Biochemist: The target is a carrier domain-containing protein from Micromonosporaceae, possibly just one domain: MDTSDTTDLRGRLADLVSEATGGEVAATDLLTGGSMVALGVDSLGLLRMVDAIESEYDVEVELNGPGRPLDTLDDLVALLTAAVPDDTR

The starting nanobody, numbered sequentially like the target, is: EVQLVESGGGLVQAGGSLGLSCSASGLTFPNAIMGWYRQAPGKQREFVARILDEDLASYADTVKGRFTISRDNAKNTVYLQMNSLKPEDTAVYYCSSLTLFLQRYWGQGTLVTVSS

The two are predicted to dock like this:
Amino acid sequence: MDTSDTTDLRGRLADLVSEATGGEVAATDLLTGGSMVALGVDSLGLLRMVDAIESEYDVEVELNGPGRPLDTLDDLVALLTAAVPDDTR
Amino acid sequence: EVQLVESGGGLVQAGGSLGLSCSASGLTFPNAIMGWYRQAPGKQREFVARILDEDLASYADTVKGRFTISRDNAKNTVYLQMNSLKPEDTAVYYCSSLTLFLQRYWGQGTLVTVSS
């Protein structure tokens, strides 16, 4: 079971997404786990979010496989933890 | 059904230029983040450029200043102008779209070979 690293990642991602919207979508709202699009992340926010996440974490942001759409902050956490080489975290 | 079709790939000498295009259908093009990625043999696919709007484009550091992404929403087409090409730019170039629901679609790719 992951510990504090996942919590730090989730908080950082909330900040990145909020900054990508120019603060229009608050990090505290994202942390509730609601849909990013429903919370108001628009096309500009998505571009800036993708750019920020891929630059910071060196990953491709995309929905892979038959699962749910990438829709919430926790979906981003799961994407990034799966994309980073697994060393027990 | 989303379809992305790349064209413009080919063989070019180092230092040369090449323009790629990608025609999109089956998506709401103005709302999609369009982009270009590339994959050299034996390597992972890497980001090259993405664009939402003429003023909102991002580039990989390795191509910044040499490549320009643009889009024409009336033609549902995204472009990649590649200048000052180097042999390390040799790759299959893939067009990509990313929808507002973070669904990503890929073209079939167009080969660019840069010879010394």
């Amino acid at each position: 079971m992951d510990t504090s690293d996942t919590t730090d990642l989730r908080g950082r991602l909330a900040d990145l997404v909020s900054e990508a919207t120019g603060g229009e979508v608050a990090a505290t709202d994202l942390l509730t786990g609601g849909s990013m699009v429903a919370l108001g992340v628009d096309s500009l926010g998505l571009l800036r979010m993708v750019d920020a996440i891929e630059s910071e974490y060196d990953v491709e942001v995309e929905l892979n496989g038959p699962g749910r759409p990438l829709d919430t902050l926790d979906d981003l956490v799961a994407l990034l933890t799966a994309a980073v080489p697994d060393d027990t975290r | 059904e989303v379809q992305l079709v790349e064209s413009g790939g080919g063989l070019v000498q180092a230092g040369g230029s090449l323009g790629l295009s990608c025609s999109a259908s089956g998506l709401t093009f103005p709302n999609a983040i369009m982009g270009w990625y590339r994959q050299a043999p034996g390597k992972q696919r890497e980001f090259v450029a993405r664009i939402l709007d003429e003023d909102l484009a991002s580039y990989a550091d390795t191509v910044k200043g040499r490549f320009t992404i643009s889009r024409d929403n009336a033609k549902n087409t995204v472009y990649l102008q590649m200048n000052s090409l180097k042999p390390e730019d040799t790759a299959v170039y893939y067009c990509s779209s990313l929808t507002l629901f973070l669904q990503r679609y890929w073209g079939q790719g167009t080969l660019v070979t840069v010879s010394s």

How does it sit?

Structural biologist: It has no reliable pose. Every structure, gain, loss and tie here is computed rather than measured.

Biochemist: With no contacts to go on, is L52K+S58T+L100Y, in the binder's CDR2 and CDR3, harmful or helpful?

Structural biologist: Harmful, by prediction. There is still no settled pose to explain why.

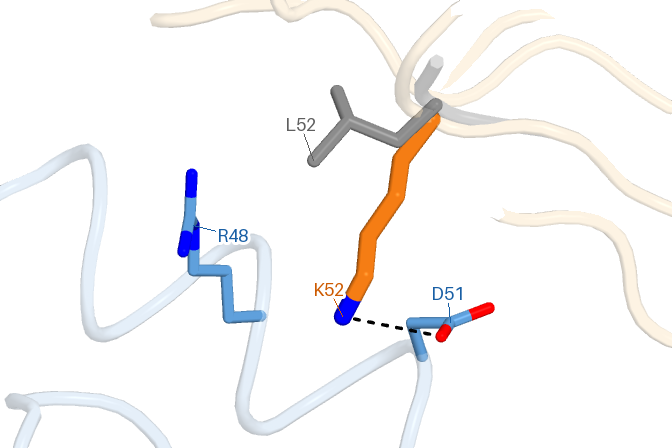
L52K near target R48 and D51, with old side chains gray, new ones orange and target residues blue. These views use one predicted model apiece and draw its polar contacts as dashes; some don't hold up in repeat predictions, and the text doesn't count them.

Biochemist: Does E54G+Q103I+R104D, in the same unplaced loops, hold the target more firmly?

Structural biologist: No, less firmly in the model. Placement stays uncertain, so no single mutation can be blamed.

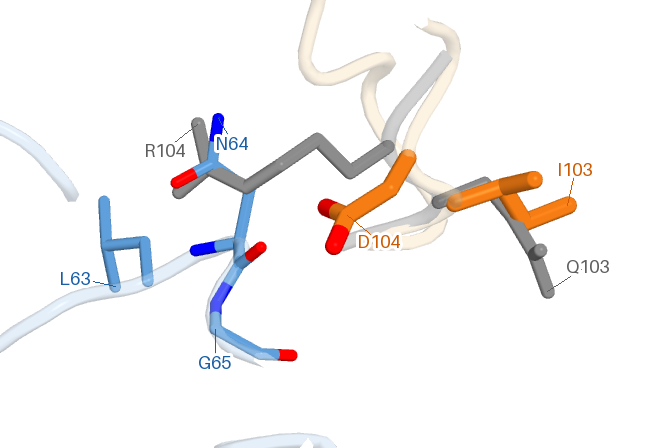
R104D and Q103I near target L63, N64 and G65.

Biochemist: Does A32N+I33L+L98I, in CDR1 and CDR3, bind less well than the start?

Structural biologist: No, it is predicted to bind better and becomes the parent sequence, the one further mutations build on. A pose emerges: L33 packs against target V50 and D51, I98 against target L47, and N32 grazes that leucine. Reshaped hydrophobic side chains may fit this helix better, though the credit is shared.

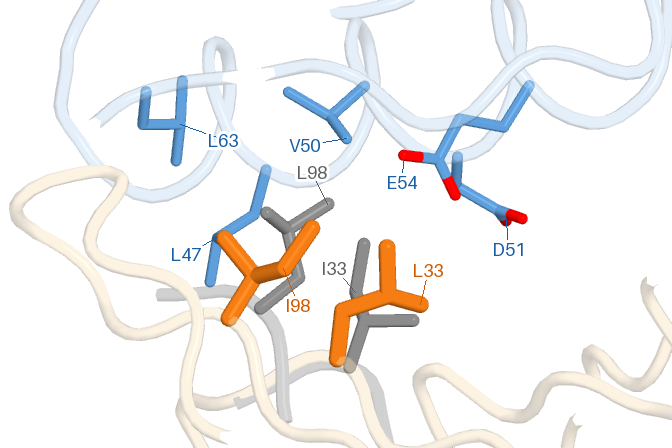
I33L and L98I near target L47, V50 and D51.

Biochemist: N32 and T99 graze target L47, while L102 rests on target L46 and L63. How does N32Y+T99D+L102R affect the bound state?

Structural biologist: It is predicted to be destabilised, and the pose becomes unreliable. Charges probably suit this leucine-rich patch poorly.

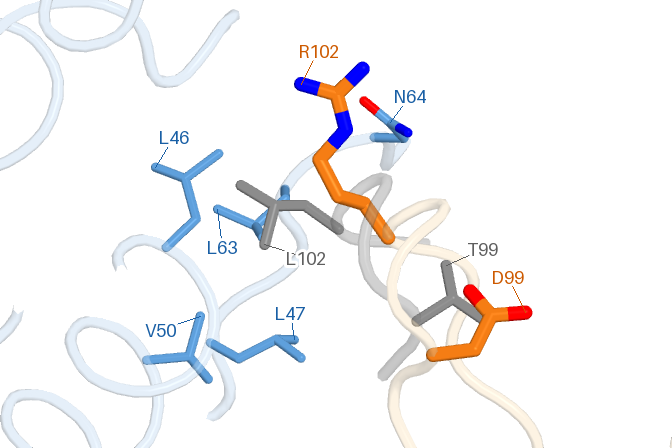
L102R and T99D near target L46, L47 and L63.

Biochemist: R50 in CDR2 forms salt bridges with target D51 and E54; R104 pairs with that glutamate too. Any benefit from R50Y+L102Y+R104F, which also replaces the packed leucine?

Structural biologist: None, it is a large predicted liability, with no dependable pose. Aromatics cannot replace those charge pairs, a likely cause.

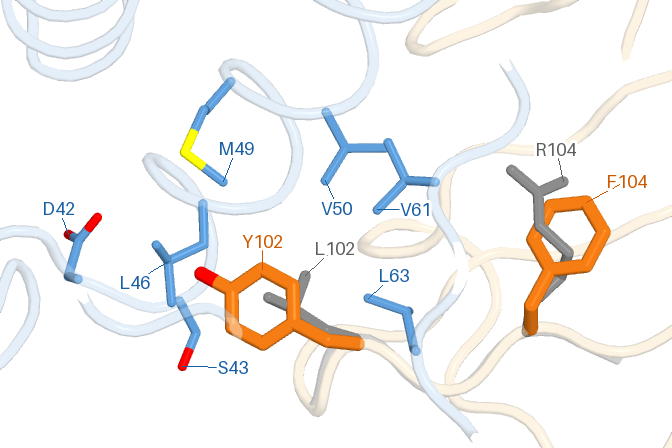
L102Y and R104F overlaid on the parent pose near target L46, V50 and L63.

Biochemist: R104 also hydrogen-bonds to the target's V61 backbone. Is R104K alone harmful or helpful?

Structural biologist: Harmful in the model, and the pose is lost. Charge seems insufficient; arginine's broad guanidinium group may be needed to reach both partners.

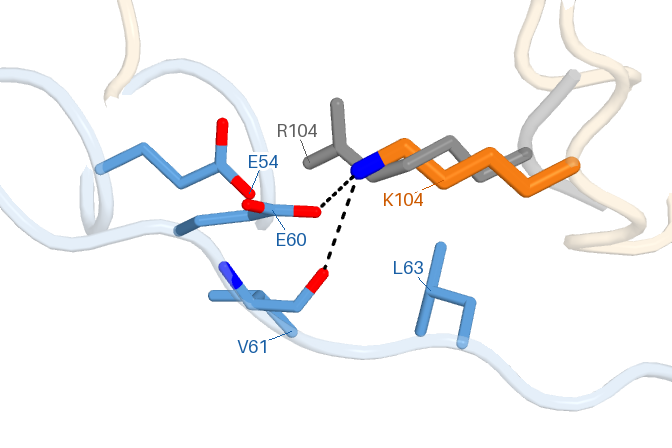
R104K near target E54 and V61.

Biochemist: Q103 only brushes target N64. Does Q103P give a firmer hold?

Structural biologist: No, a weaker one is predicted, without a clear pose. That faint contact doesn't explain it.

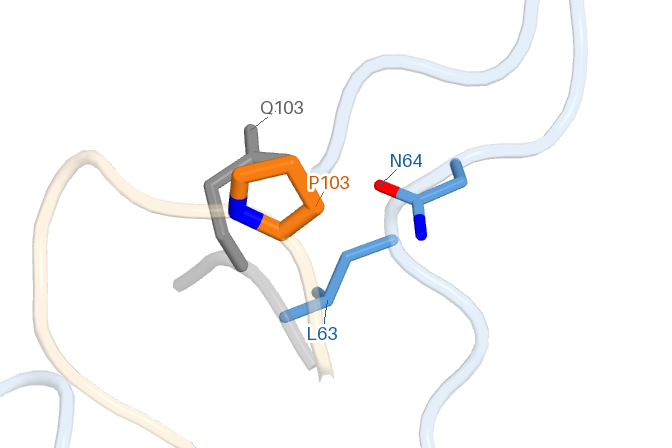
Q103P overlaid on the parent pose near target L63 and N64.

Biochemist: N32F+L102P+R104K alters the light touch on target L47, the leucine packing and the salt bridge. Does it bind less well?

Structural biologist: Yes, far less well by prediction, with no settled pose. R104K already hurts alone, and proline may compound that by removing a backbone hydrogen-bond donor.

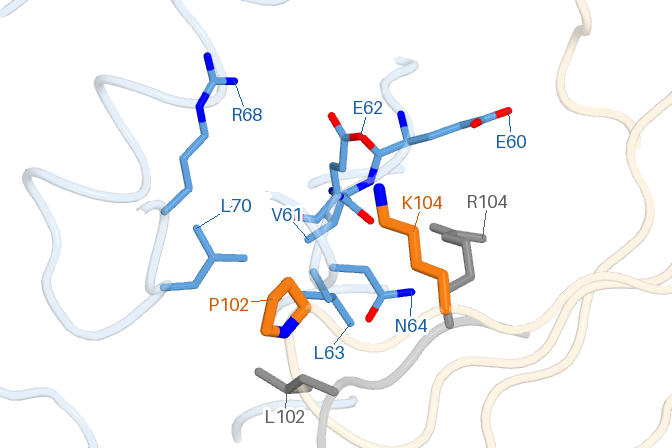
R104K and L102P overlaid on the parent pose near target V61, L63 and N64.

Biochemist: S58 skims target D51 and S55, L100 packs against target S43 and L47, and Q103 brushes target N64. What does S58T+L100V+Q103P do to the bound state?

Structural biologist: It is predicted to be stabilised, making this the parent sequence. T58 hydrogen-bonds to target D51. V100 adds packing on target L46 and a backbone bond to target N64, while P103 barely reaches the target. R104 gains packing and a backbone bond with target E62, though I98 leaves target L47. Since Q103P hurts alone, its partners may offset it or change how the loop accommodates it.

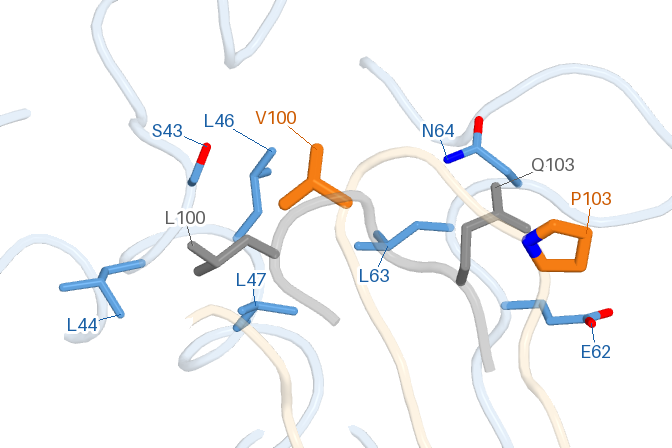
L100V and Q103P near target L46, L47, E62 and N64.

Biochemist: T99 lightly touches target L47 and L63. Any benefit from T99Y?

Structural biologist: None. It is a major predicted liability and unsettles the pose. Perhaps there is no room for a ring.

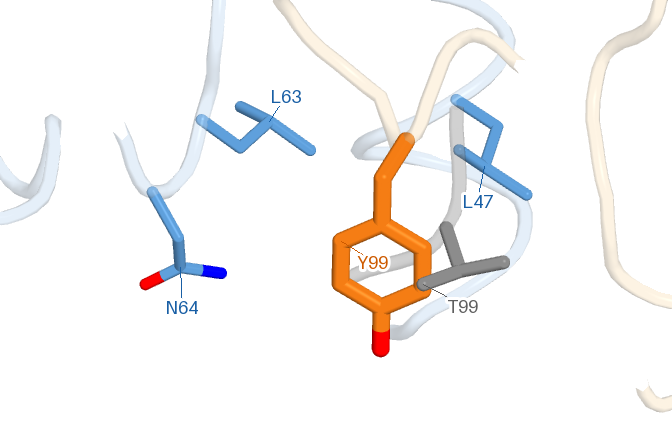
T99Y overlaid on the parent pose near target L47, L63 and N64.

Biochemist: N32 still grazes target L47. Is N32L harmful or helpful?

Structural biologist: Roughly neutral in the model, so N32 stays. Leucine makes the same faint contact, suggesting a peripheral position, although R104 loses its backbone bond to target E62.

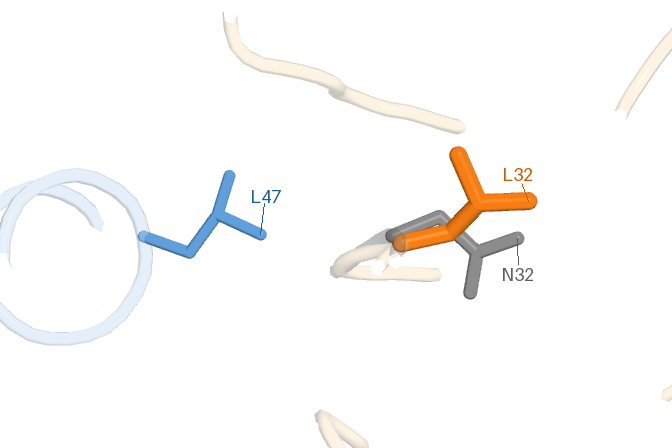
N32L near target L47.

Biochemist: N31 grazes target L47, L33 sits on target V50 and D51, and L52 on target L44, L47 and R48. Does N31R+L33I+L52D hold more firmly?

Structural biologist: No, far less firmly by prediction, and placement becomes uncertain. Aspartate beside leucines and the return to isoleucine are both suspects.

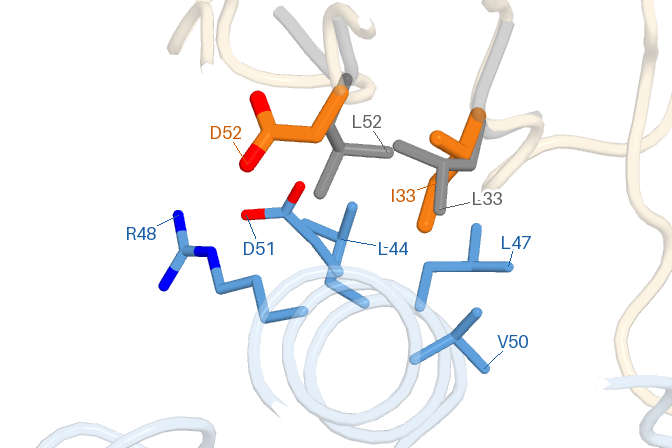
L33I and L52D overlaid on the parent pose near target L44, L47 and V50.

Biochemist: F101 in CDR3 scarcely meets target N64. Does F101N bind less well?

Structural biologist: No, it is predicted to bind far better and becomes the parent sequence. N101 touches just as lightly, L33 gains target L47, and R104 loses its packing on target E62. These contacts don't explain so large a gain; a small polar residue may favor the loop's bound shape.

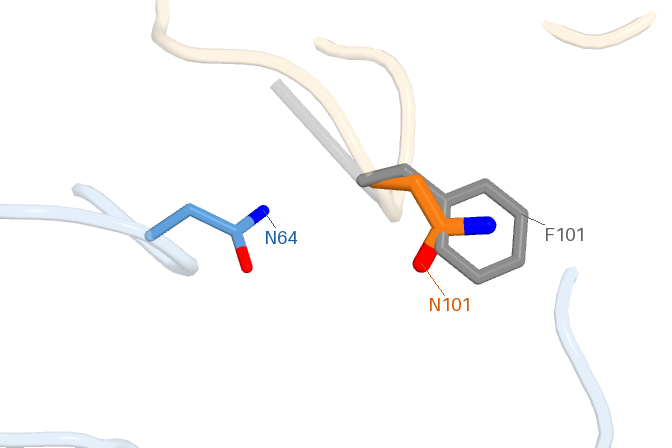
F101N near target N64.

Biochemist: Besides its salt bridges, R50 hydrogen-bonds to target S55 and the target's D51 backbone. How does R50T affect the bound state?

Structural biologist: It is strongly destabilised in the model, with no reliable pose. Threonine presumably lacks the reach and charge for that acidic patch.

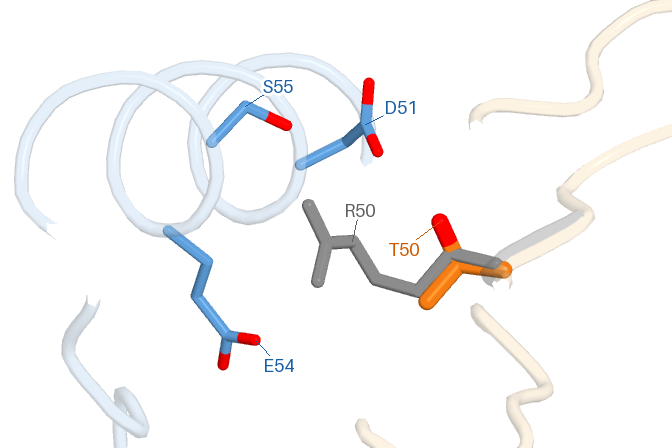
R50T overlaid on the parent pose near target D51, E54 and S55.

Biochemist: T99 now grazes target N64, V100 and L102 bond to it through their backbones, and V100 packs against the helix. Any benefit from T99I+V100Y+L102F?

Structural biologist: None, a large predicted liability. The pose is lost, possibly because added bulk displaces the backbone from target N64.

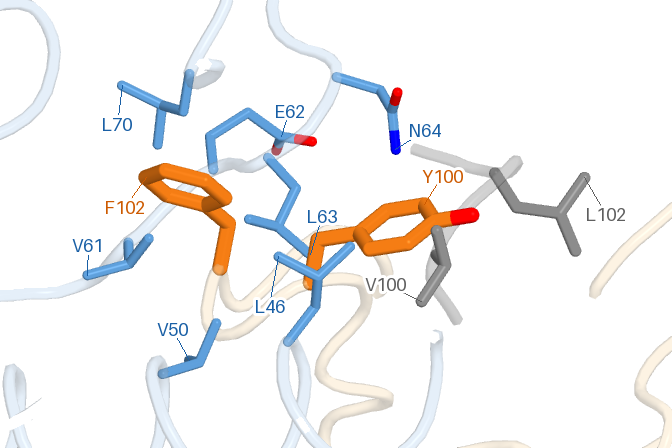
V100Y and L102F overlaid on the parent pose near target L46, L63 and N64.

Biochemist: L33 packs against target L47, V50 and D51. Is L33R harmful or helpful?

Structural biologist: Very harmful by prediction, leaving no clear pose. Despite the nearby acids, this spot apparently needs hydrophobic packing.

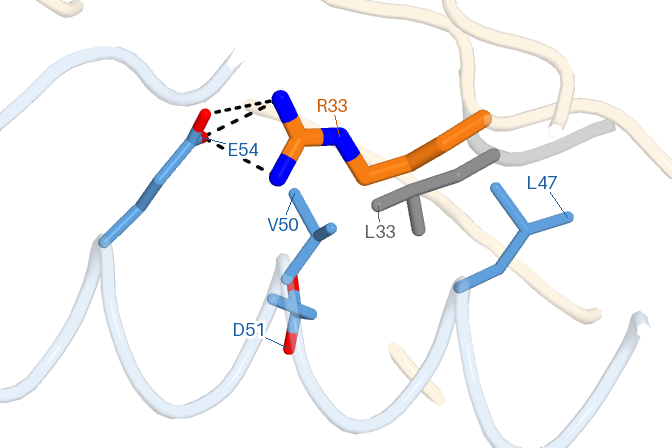
L33R near target L47, V50, D51 and E54.

Biochemist: L52 rests on target L44 and L47, D53 brushes target R48, and I98 is back on target L47. Does L52Y+D53E+I98D hold more firmly?

Structural biologist: No, much less firmly in the model. Y52 keeps the packing, E53 has no steady contact, and D98 only skims target L47 and V61. R104 regains packing on target E62, but a charge replacing hydrophobic I98 plausibly costs more.

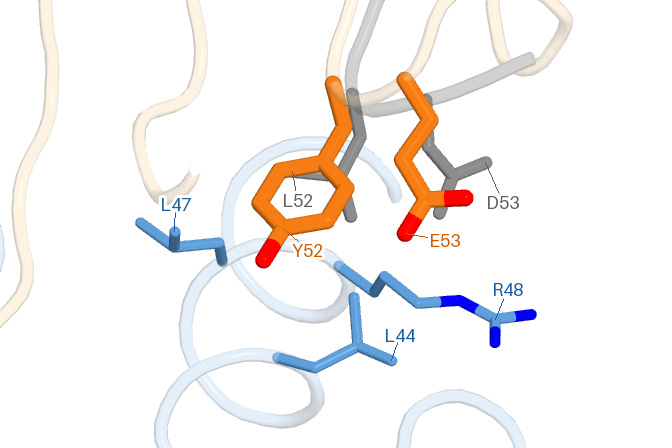
L52Y and D53E near target L44, L47 and R48.

Biochemist: N32V+L52Q+N101Y changes that packed leucine and the light contacts with target L47 and N64. Does it bind less well?

Structural biologist: Yes, by prediction. V32 and Y101 remain marginal, and Q52 trades the target leucines for target R48. Binder E54 gains a salt bridge to that arginine and I98 reaches target V50, but lost leucine packing or the restored aromatic at 101 may outweigh these.

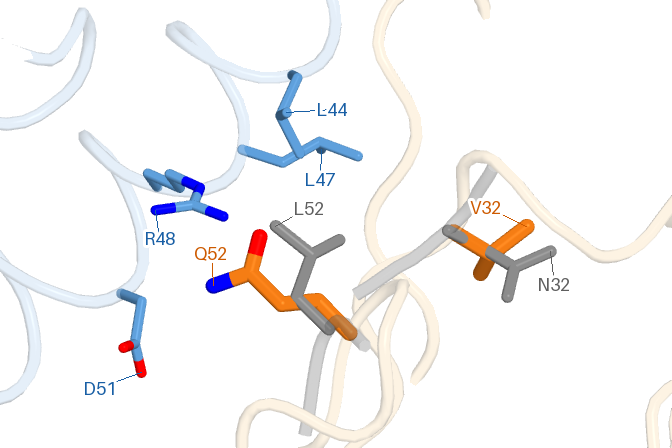
L52Q and N32V near target L44, L47 and R48.

Biochemist: How does L33V, at the residue spanning target L47, V50 and D51, affect the bound state?

Structural biologist: It is predicted to be greatly destabilised. Valine keeps only target L47, so it appears too short.

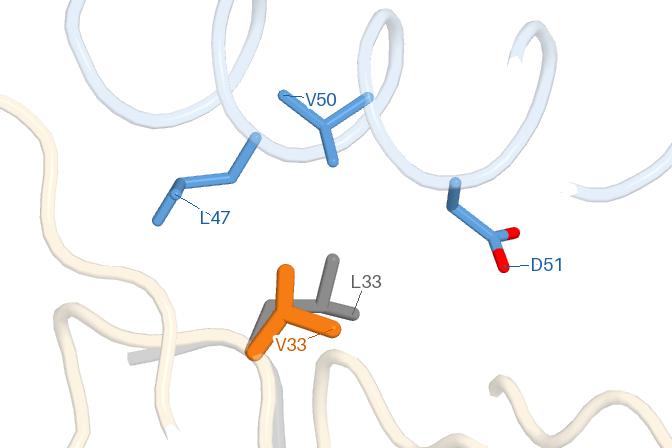
L33V near target L47, V50 and D51.

Biochemist: Which design comes out best?

Structural biologist: The one carrying A32N+I33L+S58T+L98I+L100V+F101N+Q103P, predicted to bind far better than the start, with a confident interface: EVQLVESGGGLVQAGGSLGLSCSASGLTFPNNLMGWYRQAPGKQREFVARILDEDLATYADTVKGRFTISRDNAKNTVYLQMNSLKPEDTAVYYCSSITVNLPRYWGQGTLVTVSS

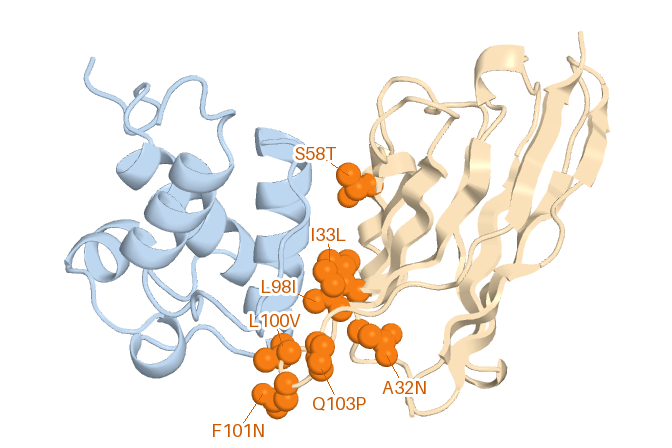
The final complex, target pale blue and binder pale orange, with mutated side chains as orange spheres.

Biochemist: What does this target want from a binder?

Structural biologist: The predictions favor aliphatic side chains around target L47: leucine specifically at binder position 33, with L52, I98 and V100. They favor arginines at binder positions 50 and 104 facing the acidic patch of target D51 and E54, supported by hydrogen bonds from T58 and framework Y37. The CDR3 backbone bonds to target E62 and N64, while framework R45 and W106 meet target E60.

At binder position 101, asparagine is favored over phenylalanine. The predictions argue against replacing either arginine, shortening L33, putting charges on the hydrophobic patch or placing a ring at 99, and, less directly, against aromatics at 100 and 102.